Nanobody replacements against a Palleronia Hpt domain-containing protein

The target is an Hpt domain-containing protein from Palleronia, or possibly one domain of it: MTGESDLLNLETVALLQREFAPAVLAELVDLFAVEAAPILAQIDSGHDPSAADFHSLRGAALALGLTGVAAAAQSCEERIAAGRPAQMGRLRGLIDRSVAALCDRIGADQTRKSASVSSSVMSR

The starting nanobody, numbered sequentially rather than by an antibody scheme, is: QVQLQESGGGLVQPGGSLRLSCAASGDIFDINRVGWYRQAPGHQRELVAVKSDGDRTIYTESVKGRFTISRDNARKMVYLQMNSLKPEDTAVYYCNAVILYEEGGVLRSSVYWGQGTQVTVSS

A model of the two together, with the target as the first chain:
């Protein structure tokens, strides 16, 4: 329940590692973080994200094998659709832990600032 | 089963334009994100552009301002408009998608590639 398999679909992560070079995969993880940021900002400011926002978060999470985030986003989406408050209290922590777990799996410390380093190296 | 099919490649002079298309077919619930990648002989396949289900896009630096990725979800189409083409843009261009599909009532995702379309920019 609290293990890596609760956060990540390892079959999907392995597929991504096979299909994408490490630098590209790091950029795709960064894209997810950018996609999640507005939703987290709404939550932090006391606004409720829309069902469409949670739908997009779910899809982005599934694309990267972030199975825990996808399940939480689905629950939030379904509650809003049923006229109930989304239960978002643990979503930030779950996203942070899930991204960290993914970064650990794909070479976490190398995902920081890879794009800027790649640009410098490419210009040589 | 999901299939991606590129079209629109060809020979073009420097400064010219091409529009690549990618048609997705098969058991598709939703196309979550789409991308164009390219590979020149002797090089690794590199990212050109990726568009998420939201409004987010990323482009590799060398194509910013010249290339535009877009999608038509209703038709399951992805496009790459390439303007101001340069010889260094010569490569095989691949469409890539992360596609959601249902399997036994469970929503899953997978990564798919097209077979590629050649773009050649030369005088």
């Amino acid at each position: 329940m609290t293990g890596e398999s609760d956060l990540l679909n390892l079959e999907t992560v392995a597929l991504l590692q096979r299909e994408f070079a490490p630098a590209v995969l790091a950029e795709l993880v960064d894209l997810f973080a950018v996609e999640a940021a507005p939703i987290l900002a709404q939550i932090d400011s006391g606004h409720d994200p829309s069902a469409a926002d949670f739908h997009s978060l779910r899809g982005a999470a599934l694309a990267l094998g972030l199975t825990g985030v996808a399940a939480a986003a689905q629950s939030c989406e379904e509650r809003i659709a049923a006229g109930r408050p989304a239960q978002m209290g643990r979503l930030r922590g779950l996203i942070d832990r899930s991204v960290a777990a993914l970064c650990d799996r794909i070479g976490a410390d190398q995902t920081r600032k890879s794009a800027s380093v790649s640009s410098s190296v490419m210009s040589r | 089963q999901v299939q991606l099919q590129e079209s629109g490649g060809g020979l073009v002079q420097p400064g010219g334009s091409l529009r690549l298309s990618c048609a997705a077919s098969g058991d598709i619930f939703d196309i979550n994100r789409v991308g164009w990648y390219r590979q020149a002989p002797g090089h690794q396949r590199e990212l050109v552009a990726v568009k998420s289900d939201g409004d987010r896009t990323i482009y590799t630096e060398s194509v910013k301002g010249r290339f535009t990725i877009s999608r038509d979800n209703a038709r399951k189409m992805v496009y790459l408009q390439m303007n101001s083409l340069k010889p260094e843009d010569t490569a095989v261009y691949y469409c890539n998608a992360v596609i959601l599909y249902e399997e036994g009532g469970v929503l899953r995702s997978s990564v798919y590639w097209g077979q590629g379309t050649q773009v050649t920019v030369s005088s």

All structures and binding effects here are computed predictions, so experiments could disagree with them.

The first candidate carries L100F in CDR3, and its predicted affinity is lower than that of the parent, the starting nanobody. Both side chains rest against target L62, so the ring finds no new partner, while binder V111 loses contact with target F20. The extra bulk may disturb the loop's fit.

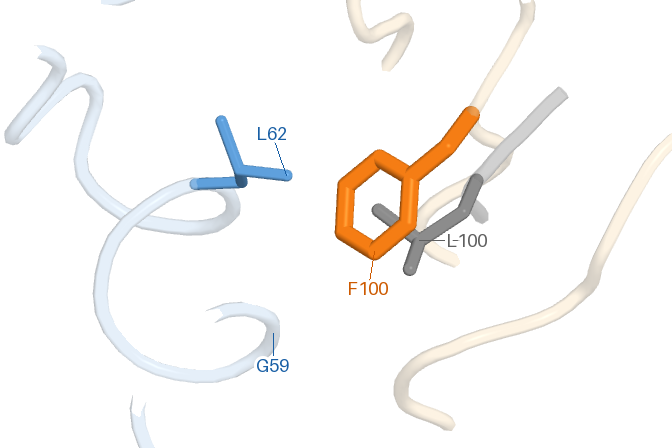
L100F near target G59 and L62, with the old side chain gray, the new one orange and target residues blue. These views use one predicted model apiece and draw its polar contacts as dashes; only those that persist from model to model count as bonds in the text.

With V111M in CDR3, predicted affinity is much lower. Valine sits against target L15, E19 and F20, whereas methionine meets target A63 in a shifted pose. CDR1 gains contacts, but binder L100 and L107 leave target L62, and binder Y37 leaves target V24. The original site probably suits a compact side chain.

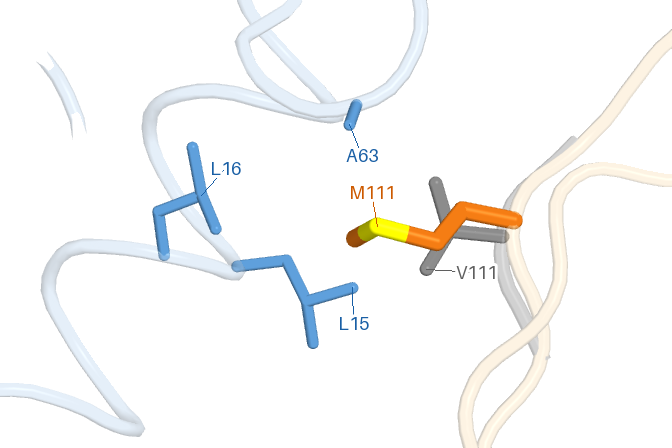
V111M with target L15, L16 and A63, the old binder superimposed on the new pose.

Combining R33K in CDR1 with S110P in CDR3 gives much lower predicted affinity. In the parent, R33 forms a salt bridge with target E35 and touches target A63, while S110 only grazes target L15. The candidate cannot be placed reliably on the target, so no new contacts explain the drop or assign it to either replacement.

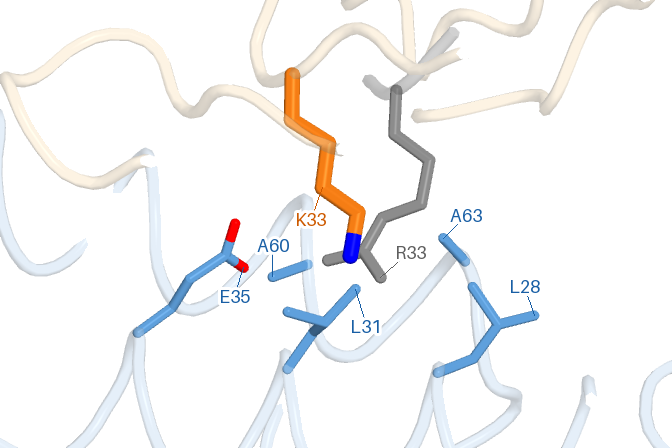
R33K with target L28, L31, E35, A60 and A63.

D53Y in CDR2 plus V98T in CDR3 lowers predicted affinity. The tyrosine lies against target H55 and S56, where aspartate only brushes H55, and threonine keeps valine's contact with target A63. However, the pose moves, separating binder R33 from target A63, binder Y37 from target V24 and binder L100 from target L62. Those losses may outweigh the new packing.

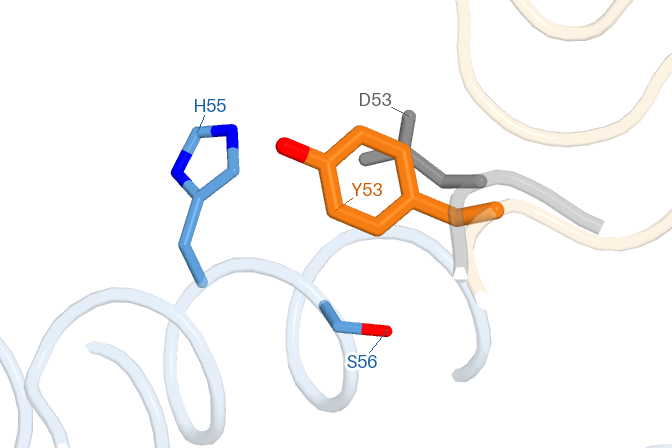
D53Y beside target H55 and S56.

For R33F with S110A, predicted affinity is much higher, and this candidate becomes the parent. Binder position 33 gives up its salt bridge to target E35 and sets a ring against target L31, A63 and L64. Nearby, binder N32 gains packing with target A63, binder S52 with target L31, and the binder G54 backbone hydrogen-bonds to target E35. Alanine at 110 hardly reaches target L15, just like serine. Covering a hydrophobic patch with phenylalanine is the likeliest explanation, although the two replacements are not separated.

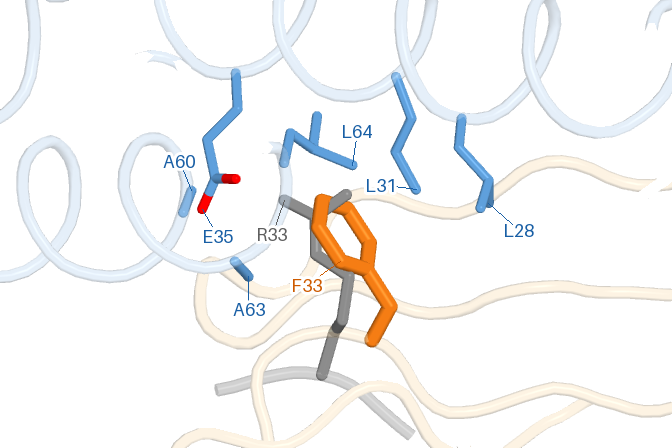
R33F among target L28, L31, E35, A63 and L64.

T57Y in CDR2 leaves predicted affinity about the same, and the parent stays. Threonine and tyrosine both merely skim target L31, so the larger side chain adds little to the interface.

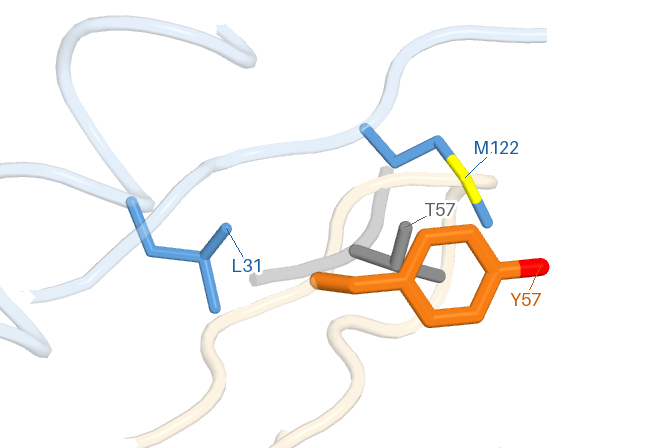
T57Y with target L31 and M122.

N32Y in CDR1 makes predicted affinity much lower. Asparagine hydrogen-bonds to the backbone of target G59 and touches target A63. Tyrosine bonds to the backbone of target S56 and A60 and covers target G59, A60 and A63. These richer contacts do not explain the result, though fitting a large ring so close to the helix might carry a cost.

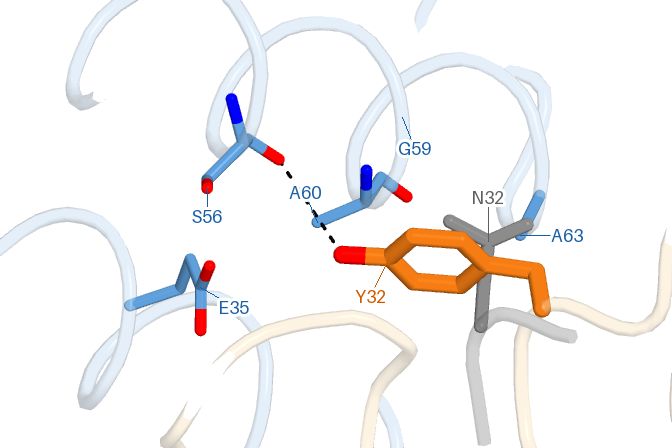
N32Y with target S56, G59, A60 and A63.

The candidate with I58R in CDR2 and S109Y in CDR3 has much lower predicted affinity. Binder position 58 trades packing against target E27 and L31 for a salt bridge with target E27 and contact with target D30. Tyrosine at 109 leans on target L62 and A63 but lacks serine's hydrogen bonds to their backbone, and binder V98 loses target F20. Either replacement could be responsible, and the new salt bridge evidently does not compensate.

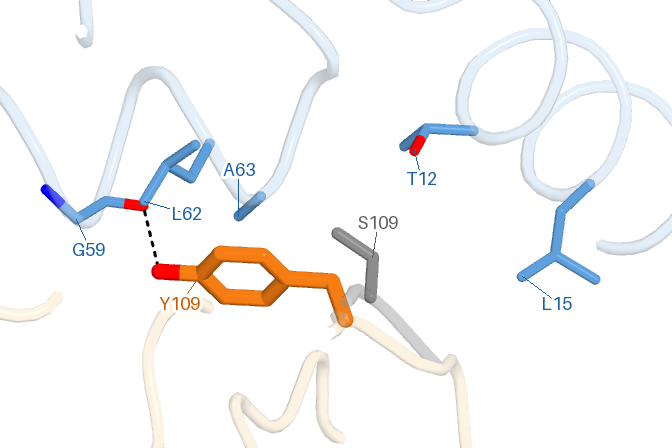
S109Y with target T12, L15, L62 and A63.

When V50A in CDR2 accompanies L107G in CDR3, predicted affinity is lower. Alanine scarcely reaches target L28 and L31, which valine packs against, and glycine gives up leucine's contact with target L62 for a faint one with target N9. The bond from binder G54 to target E35 also disappears. Both replacements remove hydrophobic contact, so both may contribute.

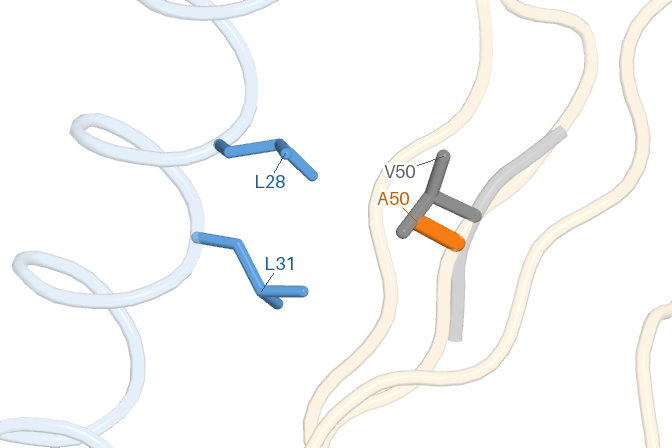
V50A beside target L28 and L31.

S109G on its own gives much lower predicted affinity. Serine packs against target A63 and hydrogen-bonds to the backbone of target L62 and A63, while glycine only brushes target L15 and L62. Binder G54 again loses its bond to target E35. This single replacement suggests that the small hydroxyl side chain anchors CDR3, though glycine's flexibility could add to the loss.

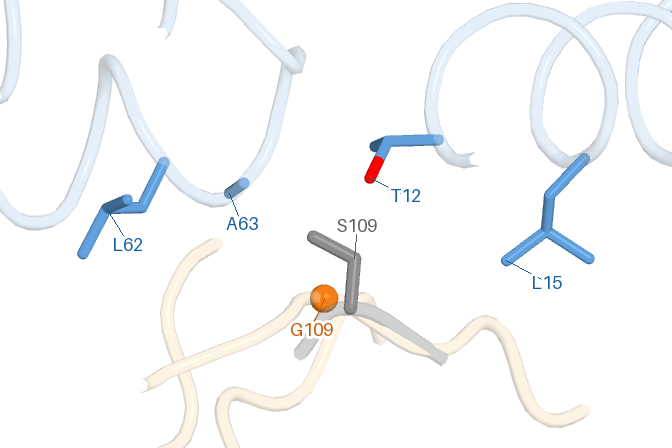
S109G with target T12, L15, L62 and A63.

After I58W, predicted affinity is essentially unchanged, and the replacement is not kept. Tryptophan touches and hydrogen-bonds to target E27 but lacks isoleucine's contact with target L31. Binder F33 gains target L28 as binder S52 loses target L31, so the gains and losses appear to cancel.

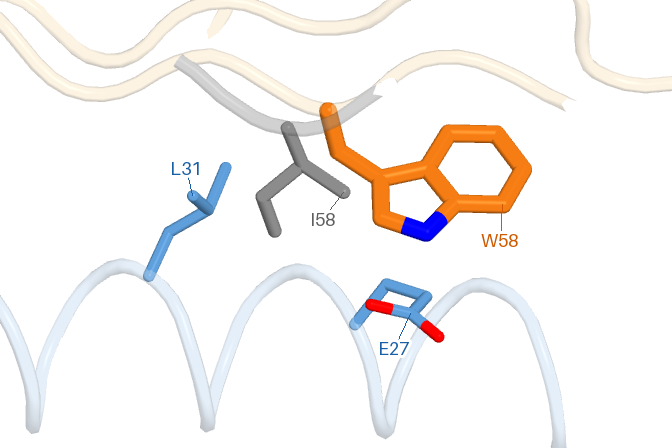
I58W beside target E27 and L31.

F33Y paired with A110I lowers predicted affinity. Tyrosine meets the same target L31, A63 and L64 as phenylalanine, and binder position 110 still only grazes target L15, so the contacts offer no explanation. A hydroxyl may be costly to bury in that nonpolar patch, but an effect of isoleucine on CDR3 cannot be excluded.

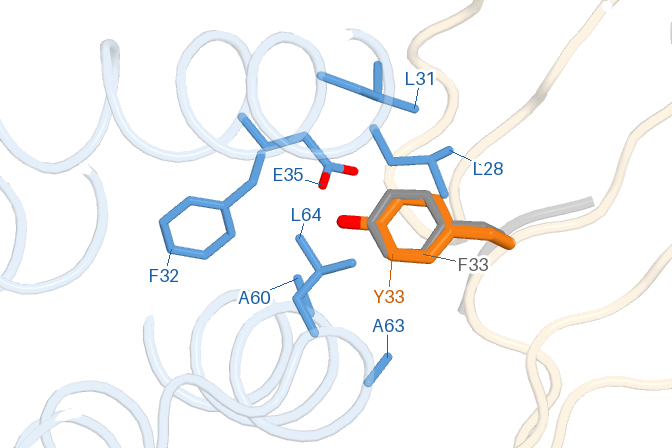
F33Y among target L28, L31, F32, A63 and L64.

G54K in CDR2 with R108Y in CDR3 makes no appreciable difference to predicted affinity, and neither is retained. Lysine packs against target E35 and forms a salt bridge with target D53, in place of glycine's backbone hydrogen bond to target E35. Tyrosine gives up arginine's salt bridge with target E11 and finds no stable partner. Binder F33 gains target L28, while binder S109 loses its bond to target L62. This may be another even trade.

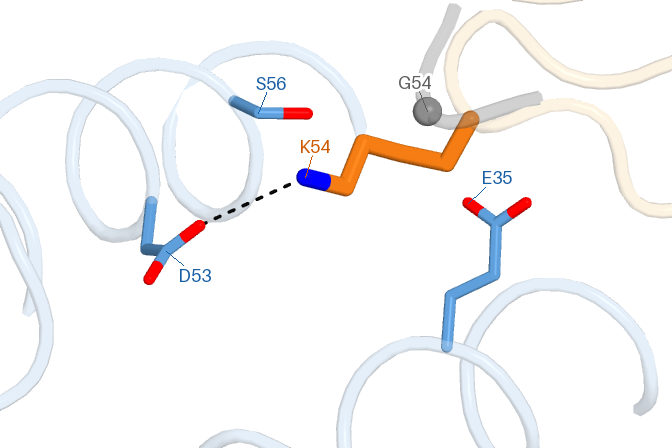
G54K with target E35, D53 and S56.

With N32I, predicted affinity is higher, and the replacement joins R33F and S110A in the parent. Asparagine's hydrogen bond to the target G59 backbone is gone, but packing spreads from target A63 to include G59 and A60, and binder F33 now reaches target L28. Glycine and alanine leave a shallow, largely nonpolar face on the target helix. Tyrosine touches the same residues and fares much worse, so a moderate size and a nonpolar shape probably matter more than contact alone.

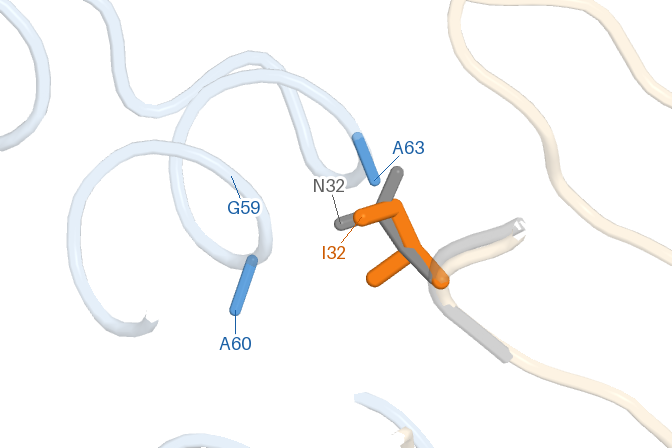
N32I beside target G59, A60 and A63.

I99V in CDR3 keeps predicted affinity about level and is not carried forward. Neither side chain has a lasting contact with the target. Elsewhere, binder L47 gains target V24 and binder V50 loses target L31, with no evident net effect.

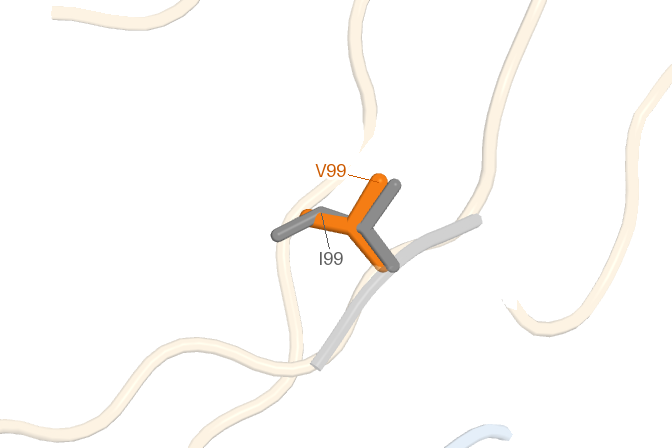
I99V, with no target residue near enough to be drawn.

For D55G together with R56Y in CDR2, predicted affinity is about the same, so the parent stands. Aspartate has only a glancing contact with target E35 to lose. Tyrosine preserves arginine's packing against target V34 and E35, though not L31, while binder L47 gains target V24 and binder F33 loses target L28. The arginine seems to serve mainly as a packing surface, which a ring can also supply.

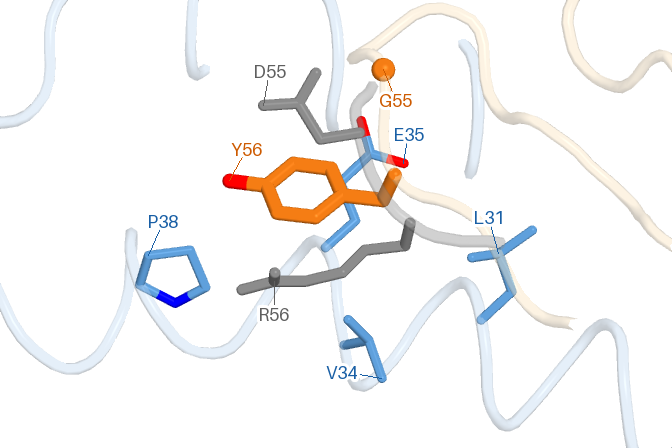
R56Y and D55G with target L31, V34, E35 and P38.

The best design overall carries N32I, R33F and S110A, with a confidently modelled interface and much higher predicted affinity than the starting nanobody: QVQLQESGGGLVQPGGSLRLSCAASGDIFDIIFVGWYRQAPGHQRELVAVKSDGDRTIYTESVKGRFTISRDNARKMVYLQMNSLKPEDTAVYYCNAVILYEEGGVLRSAVYWGQGTQVTVSS

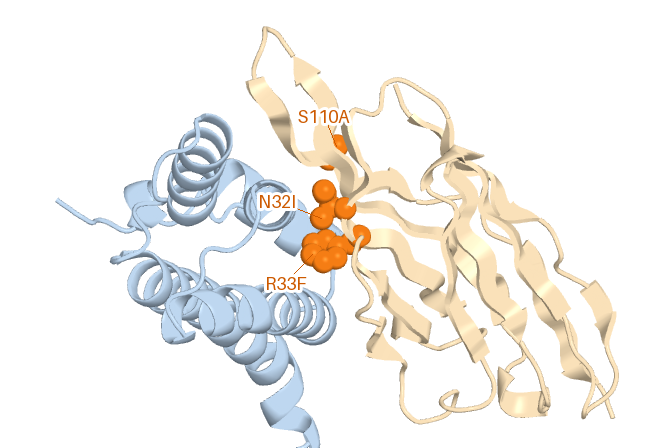
The final complex, with the target pale blue, the binder pale orange and side chains that differ from the start as orange spheres.

Against this target, the predictions favor well-fitted hydrophobic side chains across its helices. In CDR1, that means a medium-sized aliphatic residue at 32 over target G59, A60 and A63, and probably phenylalanine at 33 against target L28, L31, A63 and L64, although 33 only ever changes alongside 110. In CDR3, they favor serine at 109 for hydrogen bonding to the target backbone, compact valine at 111 against target L15, E19 and F20, and leucine at 100 beside target L62. Binder V50 and L107 extend the nonpolar coverage. Binder Y37, N96, V98 and W113 surround target F20, and binder S52 and W113 hydrogen-bond to target E35 and E19 respectively, but none of these is tested alone.

The predictions argue against tyrosine at binder position 32, phenylalanine at 100, methionine at 111, removing the serine at 109, and trimming 50 and 107 together. Binder positions 54 to 57, 99 and 108 tolerate the replacements tried, as 58 tolerates tryptophan, without any gain. Neither candidate that adds a salt bridge has higher predicted affinity, while both that improve on their parent exchange a polar contact for nonpolar packing.